Student: The target is the uncharacterized protein YebV from Escherichia coli: MKTSVRIGAFEIDDGELHGESPGDRTLTIPCKSDPDLCMQLDAWDAETSIPALLNGEHSVLYRTRYDQQSDAWIMRLA

The starting antibody Fv, numbered sequentially along each chain, is: VH: EVQLVQSGAEVKKPGSSVKVSCKASGYTSTDYYLSWVRQAPGQGLEWMGEIDTSDGSTYYAQKFQGRVTITADESTSTAYMELSSLRSEDTAVYYCARSEYSGDPALIYWGQGTLVTVSS VL: NFMLTQPHSVSESPGKTVTISCTRSSGNIKFDFIQWYQQRPGSAPTTVIYRIDERPSGVPDRFSGSIDSSSNSASLTISGLKTEDEADYYCQSYDNKLRVAVFGGGTKLTVL

This is the structural model for those sequences.
């Protein structure tokens, strides 16, 4: 599902939300959408909580992995 | 709506400890951060530390590391801040404040404050 | 750690607009959700802005927040100033990796 993502002052409109159940959902953040955000995600770690708005609704994200093939960060929703 | 009610004012001697409580009244269904912020007379707000109620993890400002202990009892909806080895410069109003969600540190609800006076 | 720097005081007349700045000393402020707290004399702080530009319920829409990446700063803007807006205002940010909150030094707003 296509998702608007806001982290701090950054906003992208091409996030991809996967999964239906709370606790199972993941978010794909394409690096091409904002390379500065992508570099900041790289500078954080898997234990860093990242407050975000997904389609205007509050979420907390944790980094899980970088997918080199799609050039995107895979995040889990808390 | 969540309300935070703190324990009453305290007068302490240098070298002693103080333990301030912060009780949530009203219903909450989520885990959150509970933070302690102090304010010395005529000064600004100073963050002391926080506890994440989801797993009990704590983080402290380096200035207070080793002197402050923050705990929470979810069964009573009460958090505590204990500050040891008190000095006169620890005279301040101590506030608890909480976030809406664990992982999101924005402080939304504030307690009324507890004056702690340290004098000989 | 980084510091947040605010002007010590600002003043403006009722009905006018004031902007209070909050400048981050290192690192990029645009990754932060910035909060703003109001503290009236003798009272506990209350939250007037969170997540840069959101208002809690009950906060009038004349309070607004923004980020300026070029100056590495956040701003609280209060339009249509009222005498009850006279208070101290604190910005706050959080280092998500270190789990450390940072408060600005506070700004005393006087409404003349």
């Amino acid at each position: 599902m296509k998702t608007s993502v806001r982290i701090g002052a950054f906003e992208i409109d091409d996030g991809e939300l996967h999964g239906e159940s709370p606790g199972d959902r993941t978010l794909t953040i394409p690096c091409k959408s904002d390379p500065d955000l992508c570099m900041q995600l790289d500078a954080w770690d898997a234990e860093t909580s990242i407050p975000a708005l997904l389609n205007g609704e509050h979420s907390v994200l944790y980094r899980t992995r970088y997918d080199q093939q799609s050039d995107a960060w895979i995040m889990r929703l808390a | 709506e969540v309300q935070l009610v703190q324990s009453g004012a305290e007068v302490k001697k240098p070298g002693s400890s103080v333990k301030v409580s912060c009780k949530a009244s009203g219903y909450t269904s989520t885990d959150y951060y509970l933070s302690w912020v102090r304010q010395a007379p005529g000064q600004g707000l100073e963050w002391m530390g926080e506890i994440d109620t989801s797993d009990g993890s704590t983080y402290y400002a380096q200035k207070f590391q080793g002197r402050v202990t923050i705990t929470a009892d979810e069964s009573t909806s009460t958090a505590y801040m204990e500050l040891s080895s008190l000095r006169s410069e620890d005279t301040a109003v101590y506030y608890c404040a909480r976030s809406e969600y664990s992982g999101d540190p924005a402080l939304i609800y504030w307690g009324q404050g507890t004056l702690v006076t340290v004098s000989s | 750690n980084f510091m947040l720097t605010q002007p010590h005081s600002v003043s403006e007349s009722p009905g006018k607009t004031v902007t209070i700045s909050c400048t981050r000393s290192s690192g990029n402020i645009k990754f932060d959700f910035i909060q703003w707290y109001q503290q009236r004399p003798g009272s506990a702080p209350t939250t007037v802005i969170y997540r840069i530009d959101e208002r809690p319920s009950g906060v009038p829409d004349r309070f607004s927040g923004s980020i300026d990446s070029s100056s590495n700063s956040a701003s609280l803007t209060i339009s249509g100033l009222k005498t009850e807006d006279e208070a101290d205002y604190y910005c706050q940010s959080y280092d998500n990796k270190l789990r450390v909150a940072v408060f600005g030094g506070g700004t005393k707003l006087t409404v003349l």

Tutor: Every structure here, and every verdict on whether binding rises, falls or holds, is computed rather than measured.

Student: Assume H:G103H is introduced in CDR-H3. Is binding predicted to drop?

Tutor: No, it is predicted to stay level. With H: and L: marking the binder's heavy and light chains, and target residues unprefixed, H:G103 only grazes S49, P51 and V60. Histidine rests against S49 and V60 and hydrogen-bonds to S49. Losses elsewhere, including the contact of L:F31 with D36, may offset that. The starting design remains the incumbent.

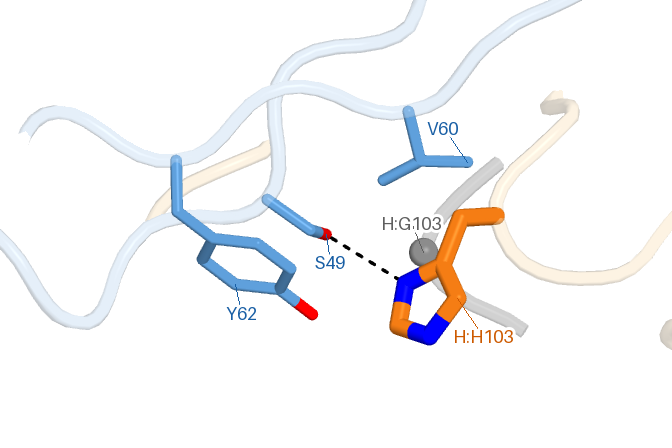
H:G103H beside target S49, V60 and Y62, with the old side chain gray, the new one orange and target residues blue. Dashes in these pictures mark polar contacts in a single prediction; the text counts only contacts that most of the models share.

Student: How would you characterise the impact of L:K97R, in CDR-L3, on the bound state?

Tutor: It is predicted to be destabilised, so lysine stays. Lysine donates a hydrogen bond to the backbone of A43, whereas arginine merely brushes W44, D45 and T48. The charge is the same, so the difference probably lies in geometry.

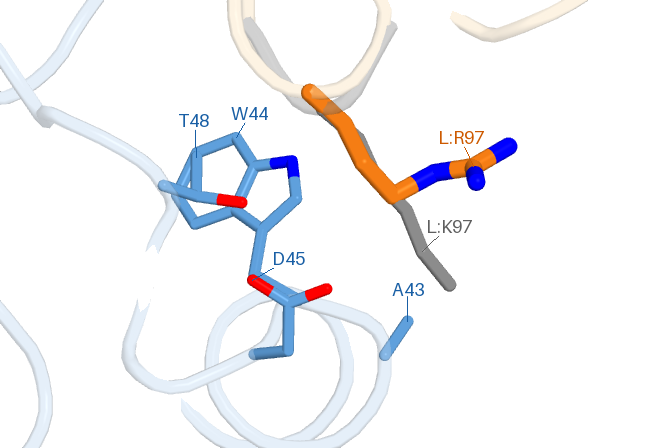
L:K97R with target A43, W44, D45 and T48.

Student: Does the L:N96W design, one position earlier, show enhanced affinity over the incumbent?

Tutor: No, predicted affinity is diminished, and asparagine stays. It lies lightly against W44 and the stretch from T48 to P51. Tryptophan settles on P51, but L:K30 loses contact with F10. The bulky ring may be hard to accommodate here.

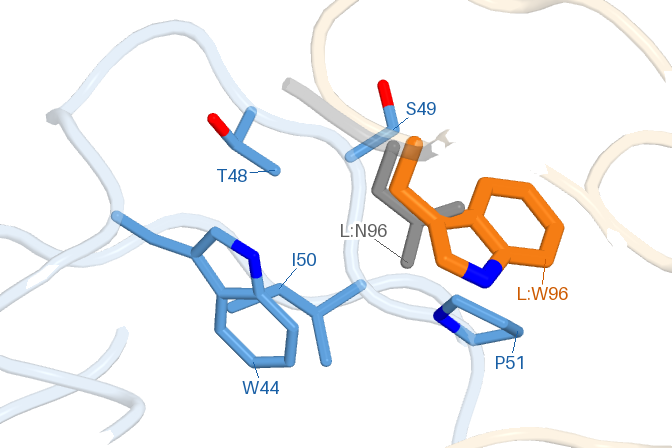
L:N96W with target W44 and T48 through P51.

Student: Suppose L:R51Q is made in CDR-L2. Is binding predicted to drop?

Tutor: No, it is predicted to rise, and this becomes the incumbent. Arginine lies against L53 and H58, while the shorter, neutral glutamine only skims R6, P51, A52 and L53. The contacts do not explain the gain, though less positive charge near R6 might help.

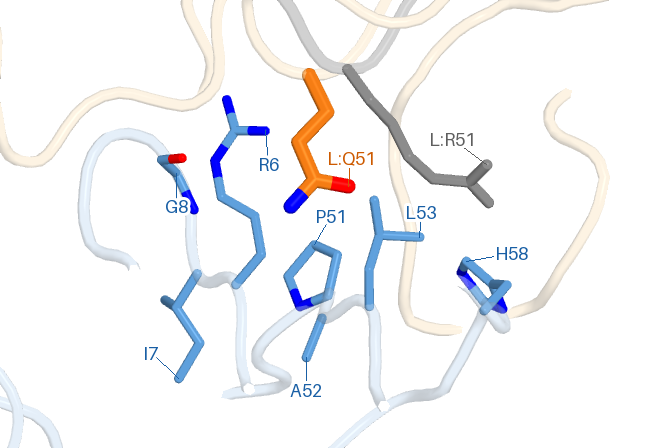
L:R51Q with target R6, P51, A52, L53 and H58.

Student: What does L:F31I, in CDR-L1, do to the bound state?

Tutor: It is destabilised in the prediction, so the incumbent stands. Both side chains meet F10 and Q40, but neighbouring L:F33 loses I7 and G8, and H:D104 loses its hydrogen bond to H58 as L:Y50 gains one. Any cost may come from these surrounding changes.

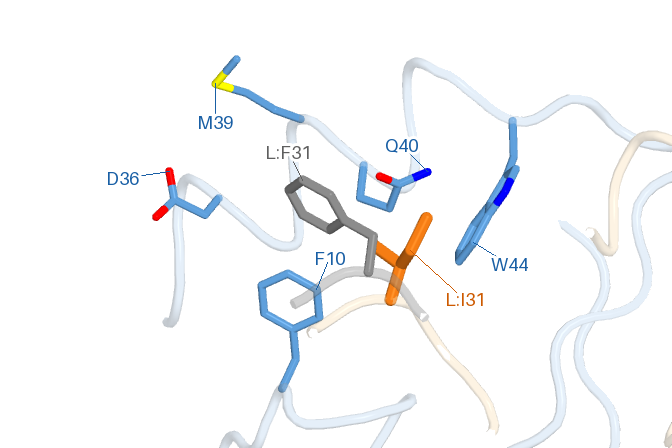
L:F31I with target F10, D36, Q40 and W44.

Student: Does H:L34I/L:Q51R/L:Y94H show enhanced affinity over the incumbent?

Tutor: Yes, predicted affinity is slightly enhanced, and all three replacements carry forward. The restored arginine meets L53 and now has a backbone hydrogen bond with R6. Position H:34 in CDR-H1 and position L:94 in CDR-L3 make no lasting target contact before or after, though they might influence loop shape. H:S102 gains a backbone hydrogen bond with H58 and H:P105 reaches P51, as H:D104 gives up similar contacts. No single replacement can take the credit, especially as glutamine beat arginine when compared alone.

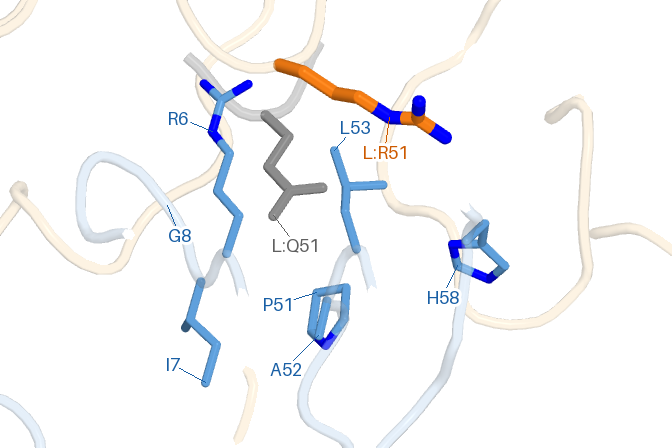
L:Q51R with target R6, L53 and H58.

Student: Assume L:D32Y is introduced in CDR-L1. Is binding expected to fall?

Tutor: No, it is expected to hold level, and the incumbent stays. Aspartate grazes G8 and A9, while tyrosine leans on W44. That aromatic contact may be cancelled out by L:F33 losing I7 and L:R99 losing S49.

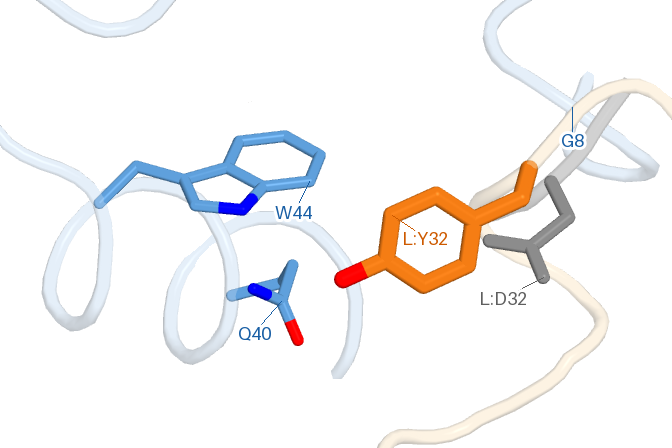
L:D32Y with target G8, Q40 and W44.

Student: How does H:P105Q/L:N96S/L:R99H, spanning both CDR3 loops, affect the bound state?

Tutor: It is predicted to be greatly destabilised, and the design is dropped. Glutamine keeps proline's contact with P51, and serine keeps asparagine's with W44. Histidine, however, loses both arginine's hydrogen bond to the E47 backbone and its contact with S49. Its shorter reach is a plausible cause, but the replacements are not separated here.

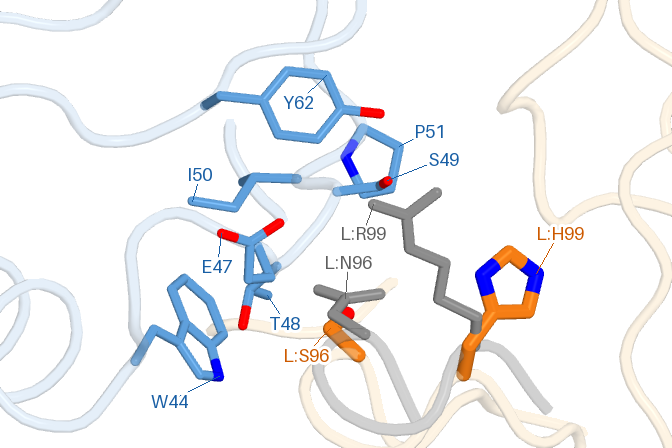
L:N96S/L:R99H with target W44, E47, S49 and P51.

Student: Does L:F31I enhance affinity when made on the present incumbent?

Tutor: No, predicted affinity is comparable, and phenylalanine stays. Isoleucine retains F10 and Q40 while giving up D36 and L37. Since the same replacement hurts in the earlier setting, tolerance for this smaller hydrophobic residue seems to depend on the rest of the binder.

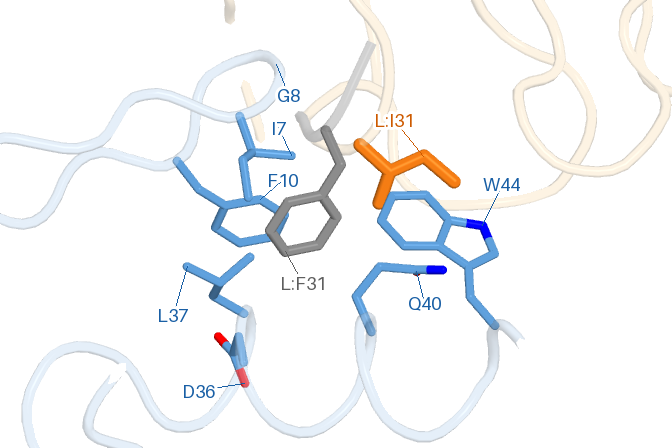
L:F31I with target F10, D36, L37 and Q40.

Student: Suppose H:P105I/L:K30I/L:F33N is introduced, in CDR-H3 and CDR-L1. Is binding predicted to drop?

Tutor: Yes, it is predicted to drop sharply, so the incumbent stands. L:F33 spreads over R6, I7, G8, P51 and A52, whereas asparagine scarcely reaches P51. Isoleucine at L:30 touches F10 and Q40 but lacks lysine's backbone bond with A9 and salt bridge with D36. The pose shifts, with position H:105 moving from P51 to H58 and H:Y101 leaving H58. Removing an aromatic ring from a largely nonpolar patch may matter, though its share is not isolated.

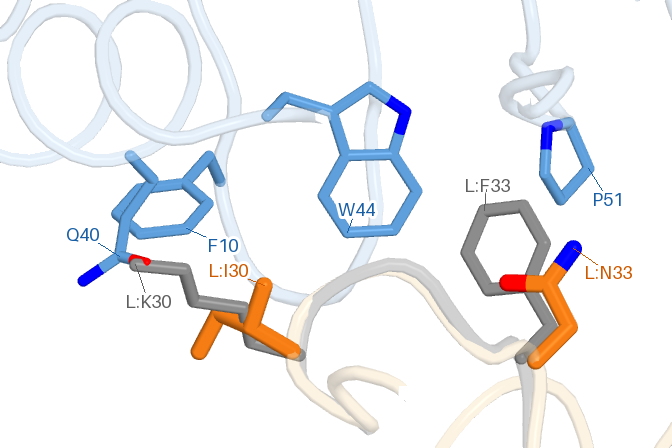
L:K30I/L:F33N with target F10, Q40, W44 and P51, the old binder laid onto the new pose.

Student: How would you characterise the impact of L:N96S alone?

Tutor: The modelled bound state is destabilised, and asparagine stays. Both residues touch W44, and although L:F33 loses I7, other contacts appear, so the contacts give no clear explanation. With both tryptophan and serine faring worse, asparagine's size and amide may suit this spot.

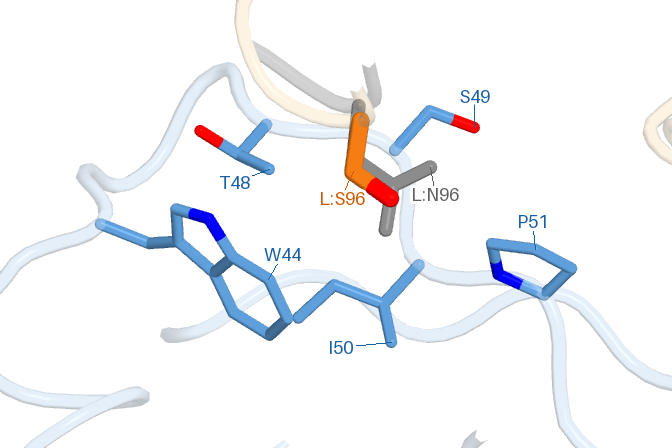
L:N96S with target W44 and T48 through P51.

Student: Does H:Y101K, in CDR-H3, show enhanced affinity over the incumbent?

Tutor: No, computed affinity is diminished, so tyrosine is kept. Either side chain lies against H58. A flat aromatic ring probably partners the histidine better than a flexible, positively charged chain does.

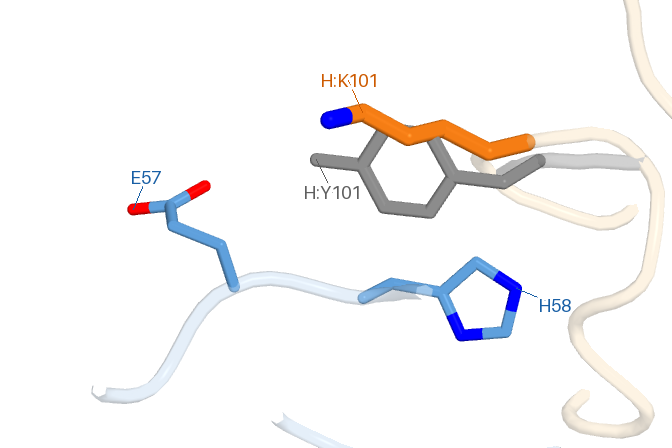
H:Y101K with target E57 and H58.

Student: Assume L:D32N/L:I34V/L:N96H is introduced. Is binding predicted to weaken?

Tutor: Yes, it is predicted to weaken, and none is kept. In CDR-L1, position L:32 still only brushes the target, and L:34 has no steady contact either way. Histidine at L:96 trades W44 for P51, while L:F33 loses R6 and I7. This fits a preference for L:N96, though the other replacements may contribute.

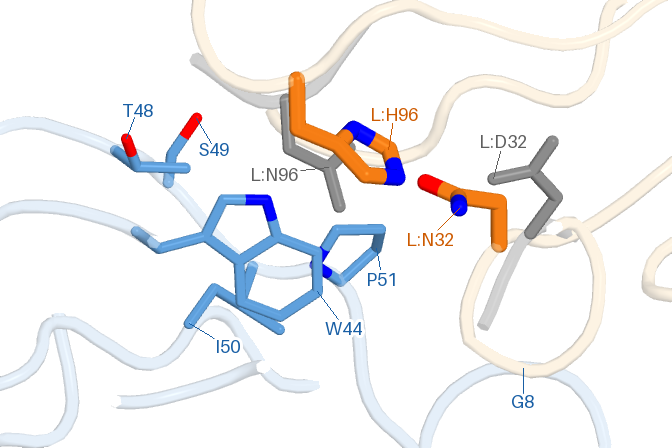
L:D32N/L:N96H with target G8, W44, S49 and P51.

Student: What is the impact of L:D53Y, in CDR-L2, on the bound state?

Tutor: It is predicted to be slightly stabilised, giving a new incumbent. Aspartate forms a salt bridge with R6, and tyrosine instead lies against that arginine. An aromatic face can pair well with a guanidinium group and is easier to strip of water than a carboxylate, which may explain the edge.

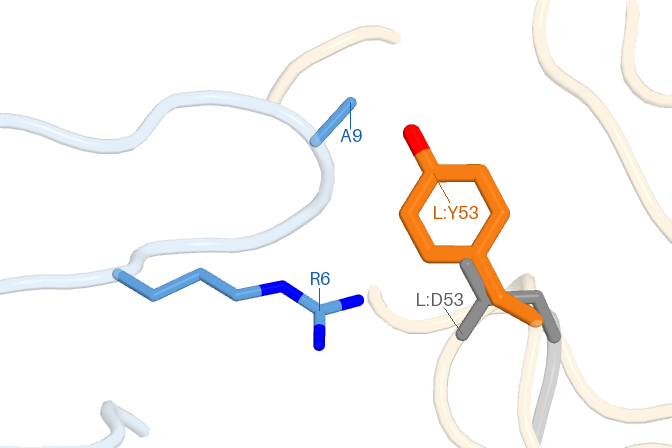
L:D53Y with target R6 and A9.

Student: Does the L:F31L design improve on the incumbent's affinity?

Tutor: No, the two are predicted to be comparable, and phenylalanine remains. Leucine holds F10 and Q40 and exchanges D36 and L37 for W44. An aliphatic side chain can apparently cover enough of this patch in this setting.

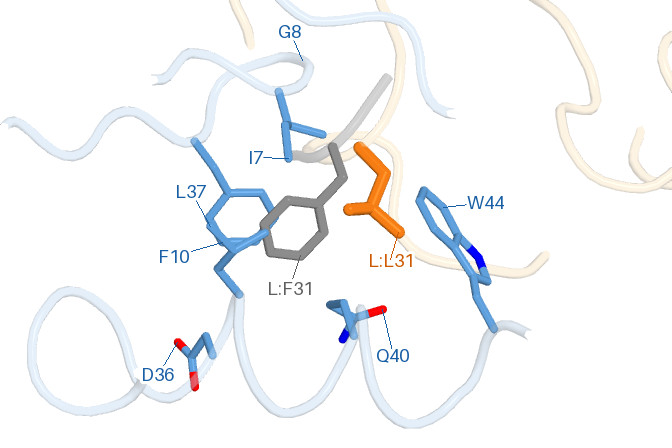
L:F31L with target F10, D36, L37, Q40 and W44.

Student: Suppose L:K30G is made. Is binding expected to drop?

Tutor: No, it is expected to rise slightly, and this becomes the incumbent. Glycine gives up lysine's contact with F10 and its salt bridge, here with target D34, but keeps the main-chain hydrogen bond with A9. That bond needs no side chain and may be what counts. The contacts do not explain the gain itself.

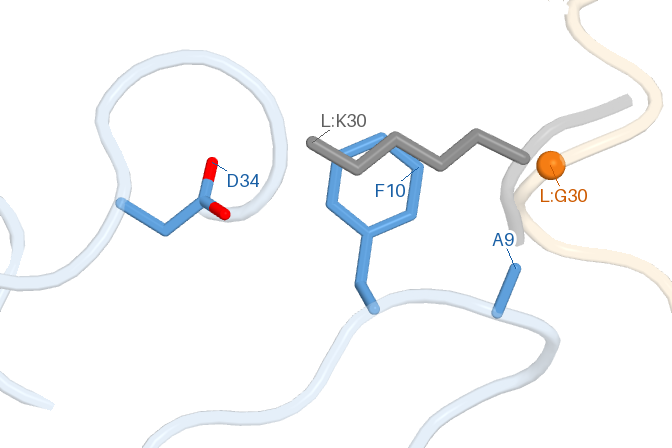
L:K30G with target A9, F10 and D34.

Student: How does the reversal L:Y53D affect the bound state?

Tutor: It is predicted to be destabilised, so tyrosine stays. The salt bridge with R6 returns in place of the ring contact, while L:F33 loses A52 and L:N96 loses a main-chain hydrogen bond with S49. The comparison favors tyrosine in both directions.

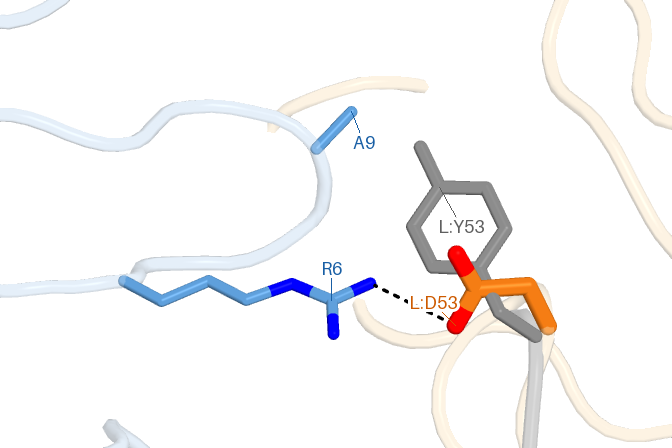
L:Y53D with target R6 and A9.

Student: Does L:G30K/L:F31I/L:I52V show enhanced affinity over the incumbent?

Tutor: No, modelled affinity is comparable, and the incumbent holds. Lysine keeps the A9 backbone bond and adds contact with A9 and F10. Isoleucine at L:31 loses L37, valine in CDR-L2 loses G8, and L:R99 lets go of E47 and S49. Gains and losses may balance, but the individual effects cannot be separated.

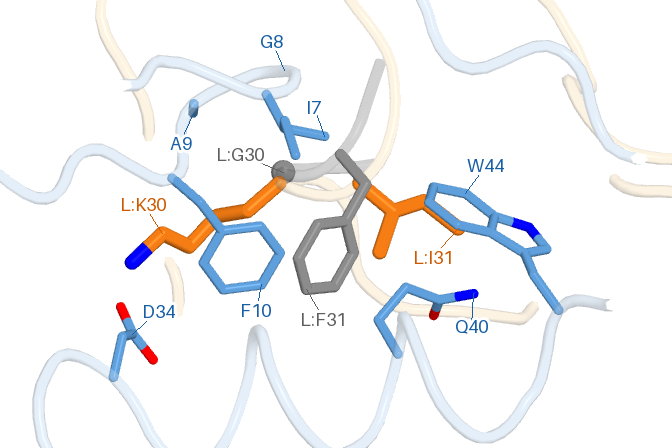
L:G30K/L:F31I with target A9, F10, Q40 and W44.

Student: Assume L:I52V is introduced alone. Is binding predicted to drop?

Tutor: No, it is predicted to stay level, and isoleucine is retained. Isoleucine covers G8 and A9, while the smaller valine here reaches only G8. Framework residue L:I67 picks up A9, perhaps compensating.

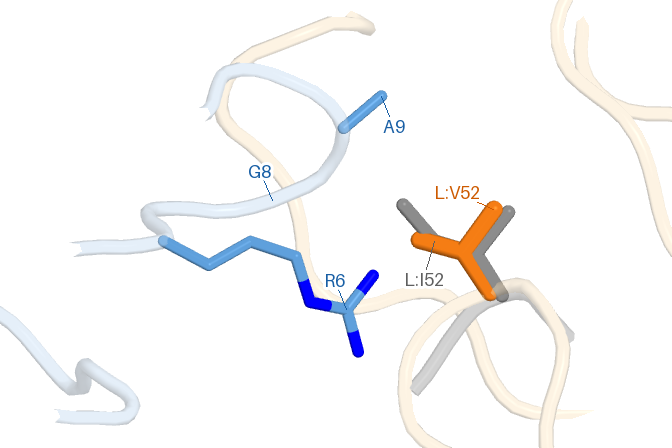
L:I52V with target R6, G8 and A9.

Student: Which design is best overall?

Tutor: The incumbent carrying H:L34I/L:K30G/L:D53Y/L:Y94H, with L:R51 back as it began. It is predicted to bind far better than the start, with a confidently modelled interface. Its sequence is: VH: EVQLVQSGAEVKKPGSSVKVSCKASGYTSTDYYISWVRQAPGQGLEWMGEIDTSDGSTYYAQKFQGRVTITADESTSTAYMELSSLRSEDTAVYYCARSEYSGDPALIYWGQGTLVTVSS VL: NFMLTQPHSVSESPGKTVTISCTRSSGNIGFDFIQWYQQRPGSAPTTVIYRIYERPSGVPDRFSGSIDSSSNSASLTISGLKTEDEADYYCQSHDNKLRVAVFGGGTKLTVL

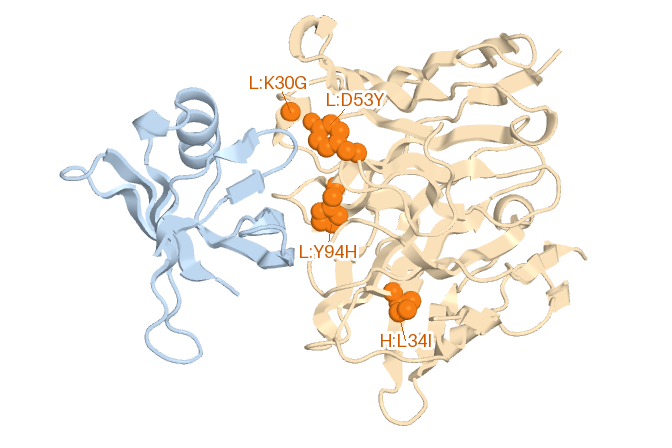
The whole final complex, with the target pale blue, the binder pale orange and side chains that differ from the start as orange spheres.

Student: What does this target want from a binder?

Tutor: The predictions favor hydrophobic cover supported by hydrogen bonds involving the backbone. L:F31 covers F10, L37, Q40 and W44; leucine can substitute, and isoleucine only in some settings. L:F33 covers G8, P51 and A52, and isoleucine or valine serves at L:52 beside G8. Tyrosine is preferred to aspartate at L:53, against R6, which still has a salt bridge with L:E54. Tyrosine also beats lysine at H:101, where it joins H:S102 and H:D104 around H58, while H:P105 meets P51.

Among the polar contacts, the predictions favor keeping the backbone of L:30 paired with A9, for which glycine is enough. They also favor asparagine at L:96 beside S49, lysine over arginine at L:97 and, less certainly, arginine at L:99 reaching the E47 backbone. Position L:51 is unsettled, since glutamine wins alone but arginine returns in a slightly better combination.

They argue against tryptophan or serine at L:96, and suggest caution over removing L:F33, L:R99 or H:P105, although those are replaced only in combinations. Added contacts or salt bridges do not by themselves mean better predicted binding.